Side-chain requirements of a helical minibinder against Ribonuclease Z

The site considered here, on Ribonuclease Z from Gammaproteobacteria, offers nonpolar side chains on β-strands, bordered by polar and charged loops. A binder must cover the greasy surface without stranding the charges beside it, and the starting design approaches this problem with 66 residues folded into two helices. All structures and outcomes below are computed predictions, and none is a laboratory measurement.

Target sequence: MGLKIASHVKDISYTSVQPVLVYQDQEMKITALGIPHGDVPCLAYRIETAQGTIVISADQNGSNRAFIPFAKGADILVMPLAIDENADKGSKFMHAAPDVVGKVAAEINPKVLVLNHFMGKGLRLKDQSVNIVKQYYHGQVYTSRDLSCFPDFISQ

Starting binder: MTEKQRIDILLTLADIMLGILFVANLREEYKTSPDKEEVARMIASTIEEIIEKMPERRRKLREAAQ

Predicted complex (target, then binder):
Amino acid sequence: MGLKIASHVKDISYTSVQPVLVYQDQEMKITALGIPHGDVPCLAYRIETAQGTIVISADQNGSNRAFIPFAKGADILVMPLAIDENADKGSKFMHAAPDVVGKVAAEINPKVLVLNHFMGKGLRLKDQSVNIVKQYYHGQVYTSRDLSCFPDFISQ
Amino acid sequence: MTEKQRIDILLTLADIMLGILFVANLREEYKTSPDKEEVARMIASTIEEIIEKMPERRRKLREAAQ
């Protein structure tokens, strides 16, 4: 019973993207944030537990200002790093470049940043991109391993 | 519990949640997919991987909670 048909007149706000409760029990609370953009919404998730807060971002280009307050207070932030700094304009319109990822992570200031969803397998470009992120975000940085991670959403 | 132990628990939980959220996304894609059989195979494959890796993840959670 998850279908909502709410067709009431409402005040229009350009900042009206609202977090939605997805799941809650005695041990955890999960909220989701839709990012209104294009034909397919990007989703981010906030998972609150007794041990701390995890925020997992779907792919985004970093321009959605609602994401930063949604992610505030995260202990762990997971963000995709799909492109390198020299990617073309079309790619940067779809994905956050390393400097954008670094700036967003610095604003959120999690204790740990996890970077996933690397496009291509060039270790040299991966290291350069991570180093650019670290120019802005100074906390602990991890990268996900392909063999220990689930399939790459963004290439689909 | 130390700060390191707390962060290790959270990292393990994040790894588990990535898999679960990927399945949730595929279930939404299934509703409108022109190839429902392909999406169903992707869901099944992802669930099999979650199950396969869960014993190691549970061990990490137990070790971090000491």

Each mutant is built on the current lead, initially the starting design, and compared with it. All replacements are in the binder.

Given Leu10Val, Asp15Gln and Leu18Phe, predicted binding drops sharply. In the lead, these first-helix positions all face the target: Leu10 lies against its Gln51, Gly52, Ile54, Asp75 and Ile76, Leu18 meets Ile56 and Phe150, and Asp15 grazes Phe150. The mutant has no reliable pose. Valine may underfill one space while phenylalanine crowds another, but their effects cannot be separated.

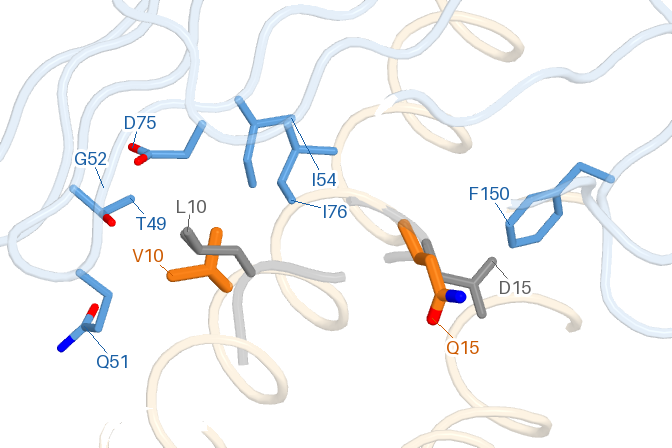
Leu10Val and Asp15Gln on the earlier pose near the target's Ile54, Ile76 and Phe150, with old side chains gray, new ones orange and target residues blue. Each close-up shows one of several predicted models, with close polar atoms joined by dashes; the text goes by what most predictions agree on, which may be fewer bonds.

For the mutant with Leu10Lys, Asp15Asn and Glu49Tyr, modelled affinity declines steeply. Again no pose can be trusted. Glu49, on the second helix, had rested on the target's Phe150. Lysine is a plausible culprit, since it brings a charge to the space where leucine covered the target's Ile54 and Ile76.

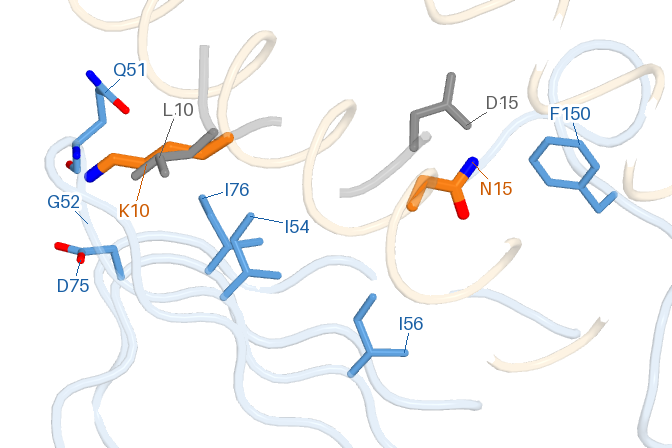
Leu10Lys and Asp15Asn on the earlier pose, with the target's Ile54, Asp75, Ile76 and Phe150.

When Arg6Asn, Asp15Phe and Met42Arg are modelled, the complex is strongly destabilized. Its geometry becomes uncertain. Arg6 had formed a salt bridge with the target's Asp75 and a hydrogen bond to the Gln51 backbone, whereas Met42 had no lasting contact. Short, neutral asparagine cannot supply that bridge, which may explain part of the loss.

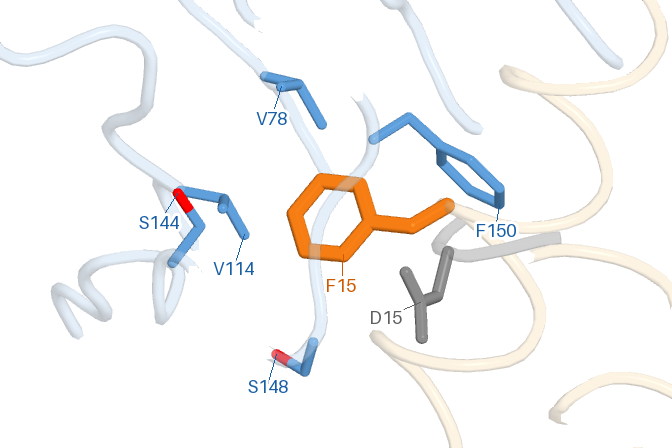
Asp15Phe on the earlier pose, with the target's Val78, Val114 and Phe150.

Once Leu21Phe and Lys53His are made, the binder is expected to grip about as tightly as the lead. Leu21 touches the target's Tyr45, and the larger phenylalanine also reaches Ile30, Ile47 and Ile56. Position 53 stays clear of the target. There seems to be room for a ring, but the wider contact brings no evident benefit, and neither replacement is kept.

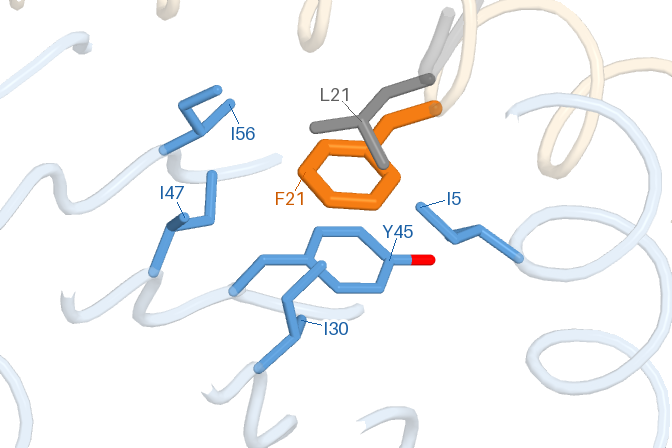
Leu21Phe with the target's Ile30, Tyr45, Ile47 and Ile56.

With Leu10Phe and Leu21Tyr, the predicted outcome is a large decline. No dependable pose remains. Because a ring was tolerated at position 21, suspicion falls on tyrosine's added hydroxyl or on the bulk at position 10, where leucine may already fit closely against the target's Ile54 and Ile76.

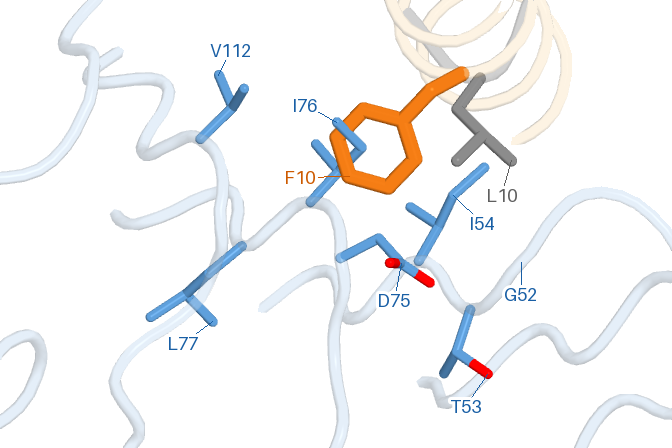
Leu10Phe on the earlier pose, with the target's Gly52, Ile54, Asp75 and Ile76.

Given Gly19Ala, Phe22Glu and Thr32Val, predicted binding stays level. Gly19 had grazed the target's Phe150 and Phe22 had rested on Pro151; none of the new residues holds a contact. The binder shifts, so that Leu21 gains the target's Ile56, Leu18 leaves Phe150, and Lys31 approaches the like charge of the target's Lys10. The ring at position 22 appears dispensable, but the lead is unchanged.

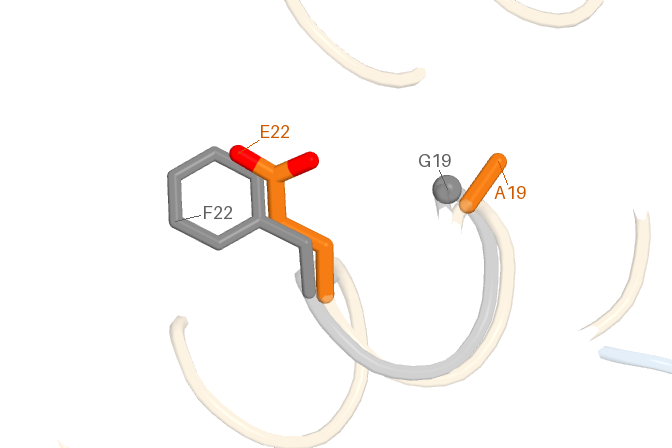
Phe22Glu and Gly19Ala, with the old binder laid onto the new pose and no target residue near enough to draw.

For the mutant with Glu3Trp and Met42Lys, computed affinity declines greatly. No credible pose is found. Glu3 had only brushed the target's Lys111, although its negative charge may suit that neighbour. Position 42 was away from the interface, so the contacts explain little.

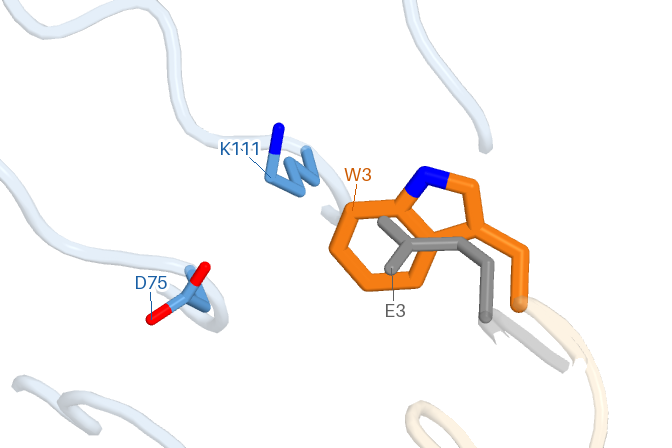
Glu3Trp on the earlier pose, with the target's Asp75 and Lys111.

When Ile20Arg, Phe22Glu and Arg57Trp are modelled, the complex is stabilized. The binder settles into a new pose. Arg20 reaches the target's Met1, where isoleucine had no partner, and position 22 trades Pro151 for Leu147. On the second helix, position 57 leaves the target's Phe150 and lays its new indole on Met28. The binder's Leu13 and Met17 also gain Met28, and Leu13 meets Ile54. Enclosing this flexible, nonpolar methionine is a plausible source of the gain, although no replacement is isolated. All three are carried forward in the new lead.

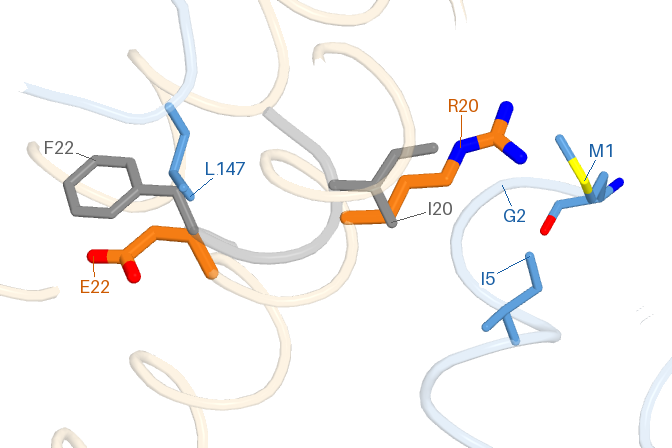
Phe22Glu and Ile20Arg, with the old binder laid onto the new pose, near the target's Met1, Ile5 and Leu147.

Once Leu11Gln, Leu13Phe and Met17His are made, the binder is expected to grip more loosely than the lead. Gln11 keeps the target's Ile76 but loses Phe153, His17 keeps Met28 and Ile47 but loses Met1, and Phe13 adds Thr49. Elsewhere, Ile7 leaves the target's Ile76 and Trp57 leaves Met28. The polar newcomers probably cover this greasy surface less well, and the ring may displace Trp57.

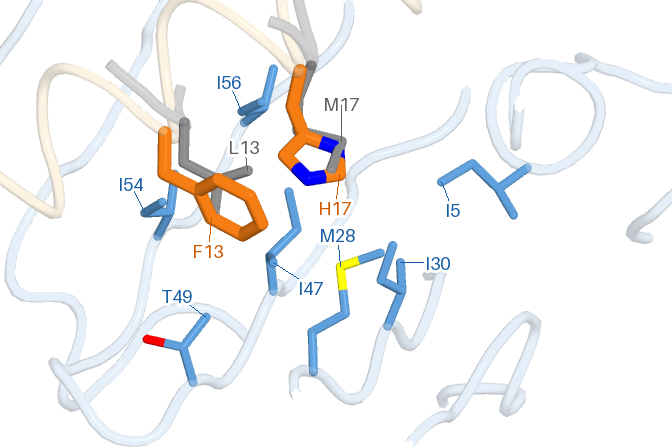
Met17His and Leu13Phe with the target's Met28, Ile47, Thr49 and Ile54.

With Met17Leu and Gly19Ile, the computed outcome is a large decline. Leu17 retains the target's Ile47 and gains Ile56, but gives up Met1 and Met28; position 19 remains without a partner. As the pose shifts, Leu13 and Trp57 also lose Met28, and the salt bridge from the binder's Arg58 to the target's Glu27 breaks. Methionine's unbranched reach may help hold this cluster together, though isoleucine, a poorer helix former than leucine or alanine, could contribute.

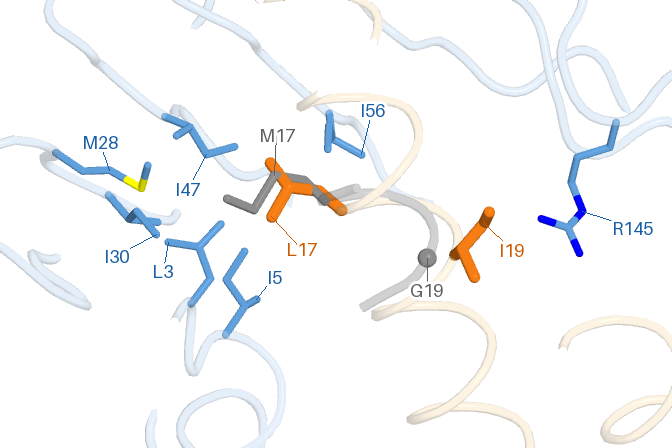
Met17Leu and Gly19Ile with the target's Met28, Ile30, Ile47 and Ile56.

Given Gly19Leu and Met42Gln, predicted binding rises. Neither position makes a steady contact before or after, so the interface offers no explanation. Leucine may stiffen the first helix relative to glycine, but helix-favoring alanine brought no gain in an earlier combination, and Gln42 could equally be responsible. Both replacements enter the current lead.

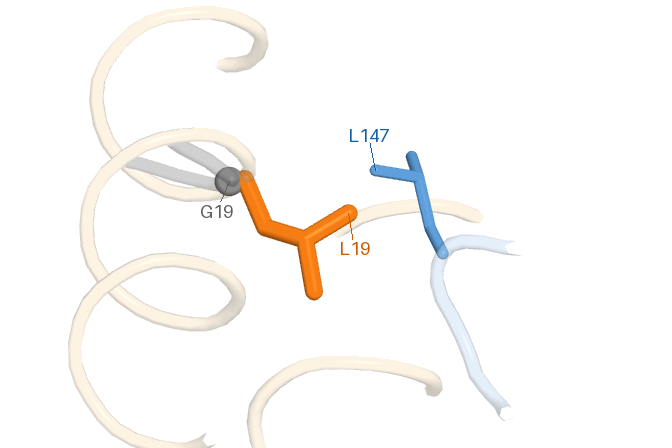
Gly19Leu with the target's Leu147.

For the mutant with Lys31Arg and Arg58Glu, modelled affinity declines sharply. Position 31 stays off the target, while Glu58 abolishes the salt bridge to the target's Glu27. The binder moves, Leu13 losing the target's Met28 and Ile54, and Ile7 losing Lys111. Reversing the charge opposite an acidic loop residue is the likelier cause.

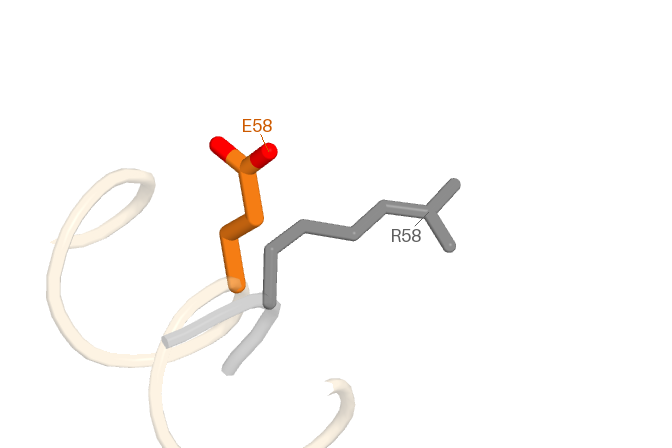
Arg58Glu, with the old binder laid onto the new pose and no target residue near enough to draw.

When Arg6Tyr and Arg20Trp are modelled, the complex is destabilized. Tyr6 still leans on the target's Gln51 but forfeits the backbone hydrogen bond and the Asp75 salt bridge. Position 20 moves from the target's Leu3 to Gly2, the binder's Met1 leaves Gln51, and Ile7 gains Val112. Arginine's polar bonds seem to outweigh its awkward proximity to the target's Lys111.

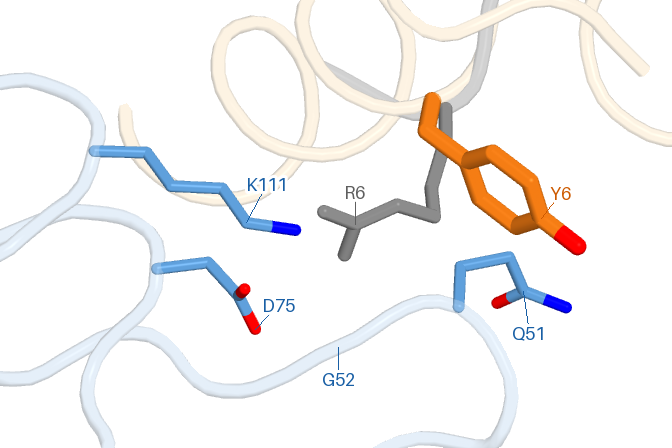
Arg6Tyr with the target's Gln51, Gly52, Asp75 and Lys111.

Once Leu11Arg, Leu21Gln and Leu61Asn are made, the binder is expected to grip far more loosely than the lead. Arg11 keeps the target's Ile76 and adds Tyr142, but Gln21 abandons Tyr45 and Ile56, and Asn61 only skims the Gln51 that leucine covered. In the shifted pose, Ile7 loses the target's Ile76 and Leu13 loses Met28. New contacts from Trp57 and Arg62 to the target's Glu27, the latter a salt bridge, apparently cannot repay the lost nonpolar packing.

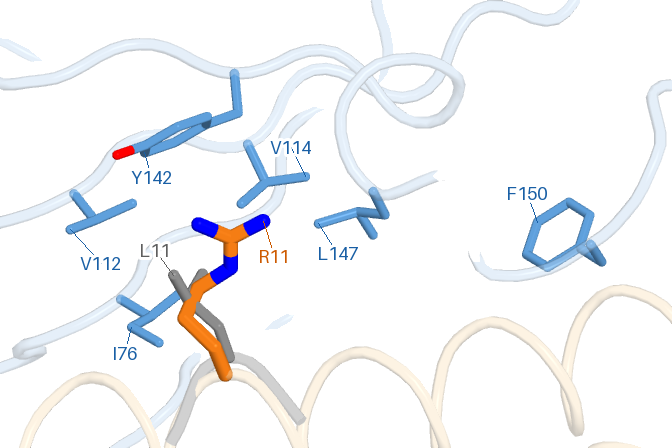
Leu11Arg with the target's Ile76, Val112, Val114 and Tyr142.

With Ile9Phe and Leu11Ala, the predicted outcome is a large decline. Phe9 rests on the target's Gln51 as isoleucine did, whereas little Ala11 hardly reaches Ile76. Ile7 also loses Ile76, the Arg58 salt bridge breaks, and Ala64 takes over from Leu61 on Gln51. Uncovering the target's Ile76 may be costly, since every mutant at position 11 loosens its contact with Ile7.

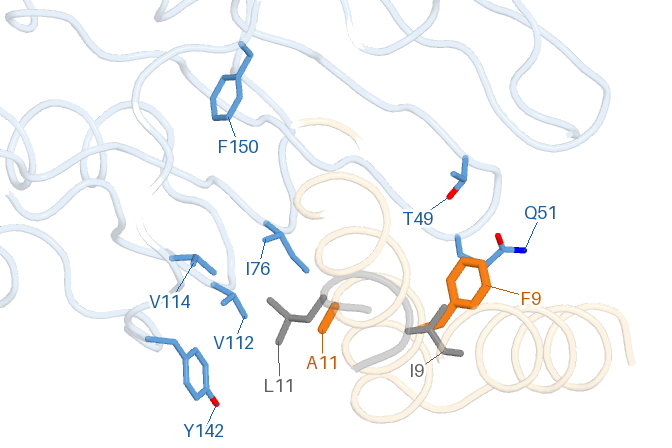
Leu11Ala and Ile9Phe with the target's Gln51, Ile76 and Val112.

Given Glu3Lys, Ala14Arg and Ala24Thr, predicted binding drops steeply. The mutant cannot be placed with confidence. Glu3 had lain against the target's Lys111 and Ala14 against Ile54, while Ala24 had no partner. Lysine probably meets repulsion, and arginine may be too large and too charged for alanine's space.

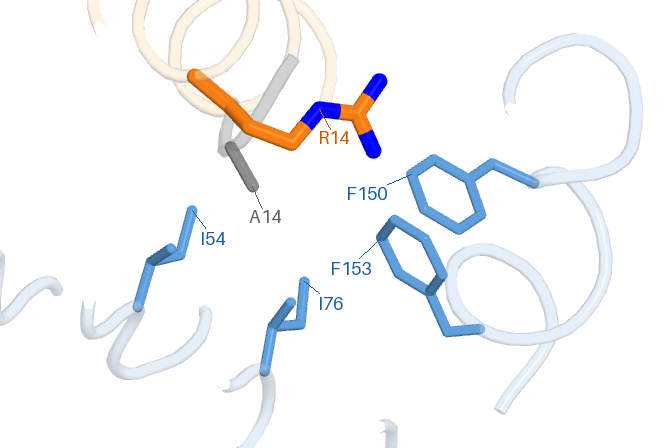
Ala14Arg with the target's Ile54, Ile76, Phe150 and Phe153.

For the mutant with Arg6Glu and Arg58Gln, computed affinity declines greatly. Both salt bridges, to the target's Asp75 and Glu27, disappear, and Glu6 scarcely touches Gln51. The pose shifts; Ile7 gains the target's Val112, but Leu13 and Trp57 lose Met28. The two arginines plausibly keep the nonpolar face in register.

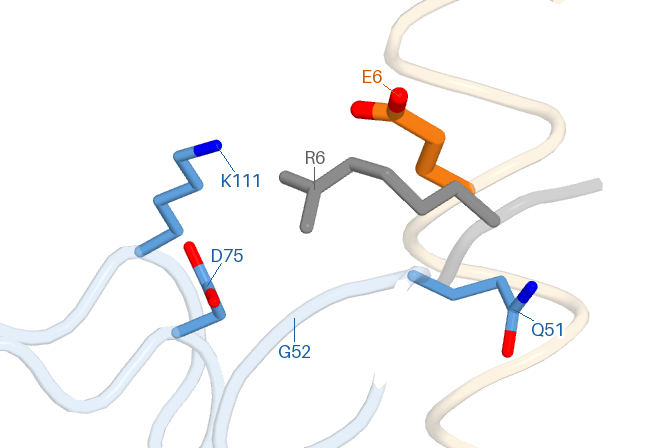
Arg6Glu with the target's Gln51, Gly52, Asp75 and Lys111.

The best design overall therefore carries Gly19Leu, Ile20Arg, Phe22Glu, Met42Gln and Arg57Trp. It is predicted to bind far better than the starting design, with a confidently modelled interface.

Final binder: MTEKQRIDILLTLADIMLLRLEVANLREEYKTSPDKEEVARQIASTIEEIIEKMPEWRRKLREAAQ

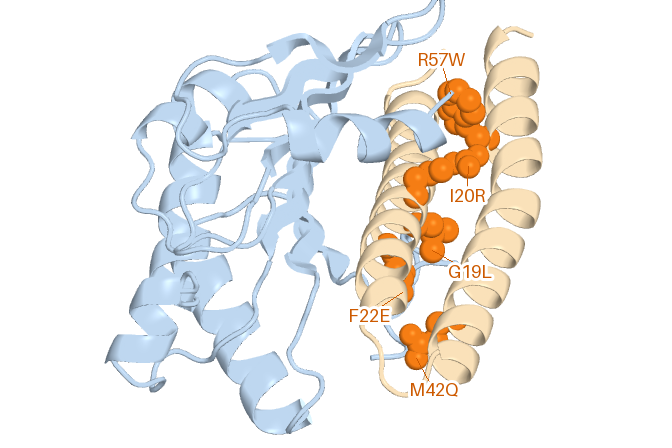
The final complex, with the target pale blue, the binder pale orange and side chains that differ from the start as orange spheres.

Although replacements were always tested in groups, the predictions favor a continuous nonpolar face on the first helix. Ile7, Leu10 and Leu11 cover the target's Ile76, with Leu10 and a small Ala14 against Ile54. Leu18 and Leu21 cover the target's Ile56, and position 21 also accepts phenylalanine. Leu13, a flexible Met17 and the second helix's Trp57 enclose the target's Met28. At the rim, the predictions favor arginine at positions 6 and 58, opposite the target's Asp75 and Glu27, and perhaps glutamate at position 3 beside Lys111. They disfavor resizing Leu10, shrinking Leu11, putting polar or charged groups into the nonpolar face, and removing either rim arginine.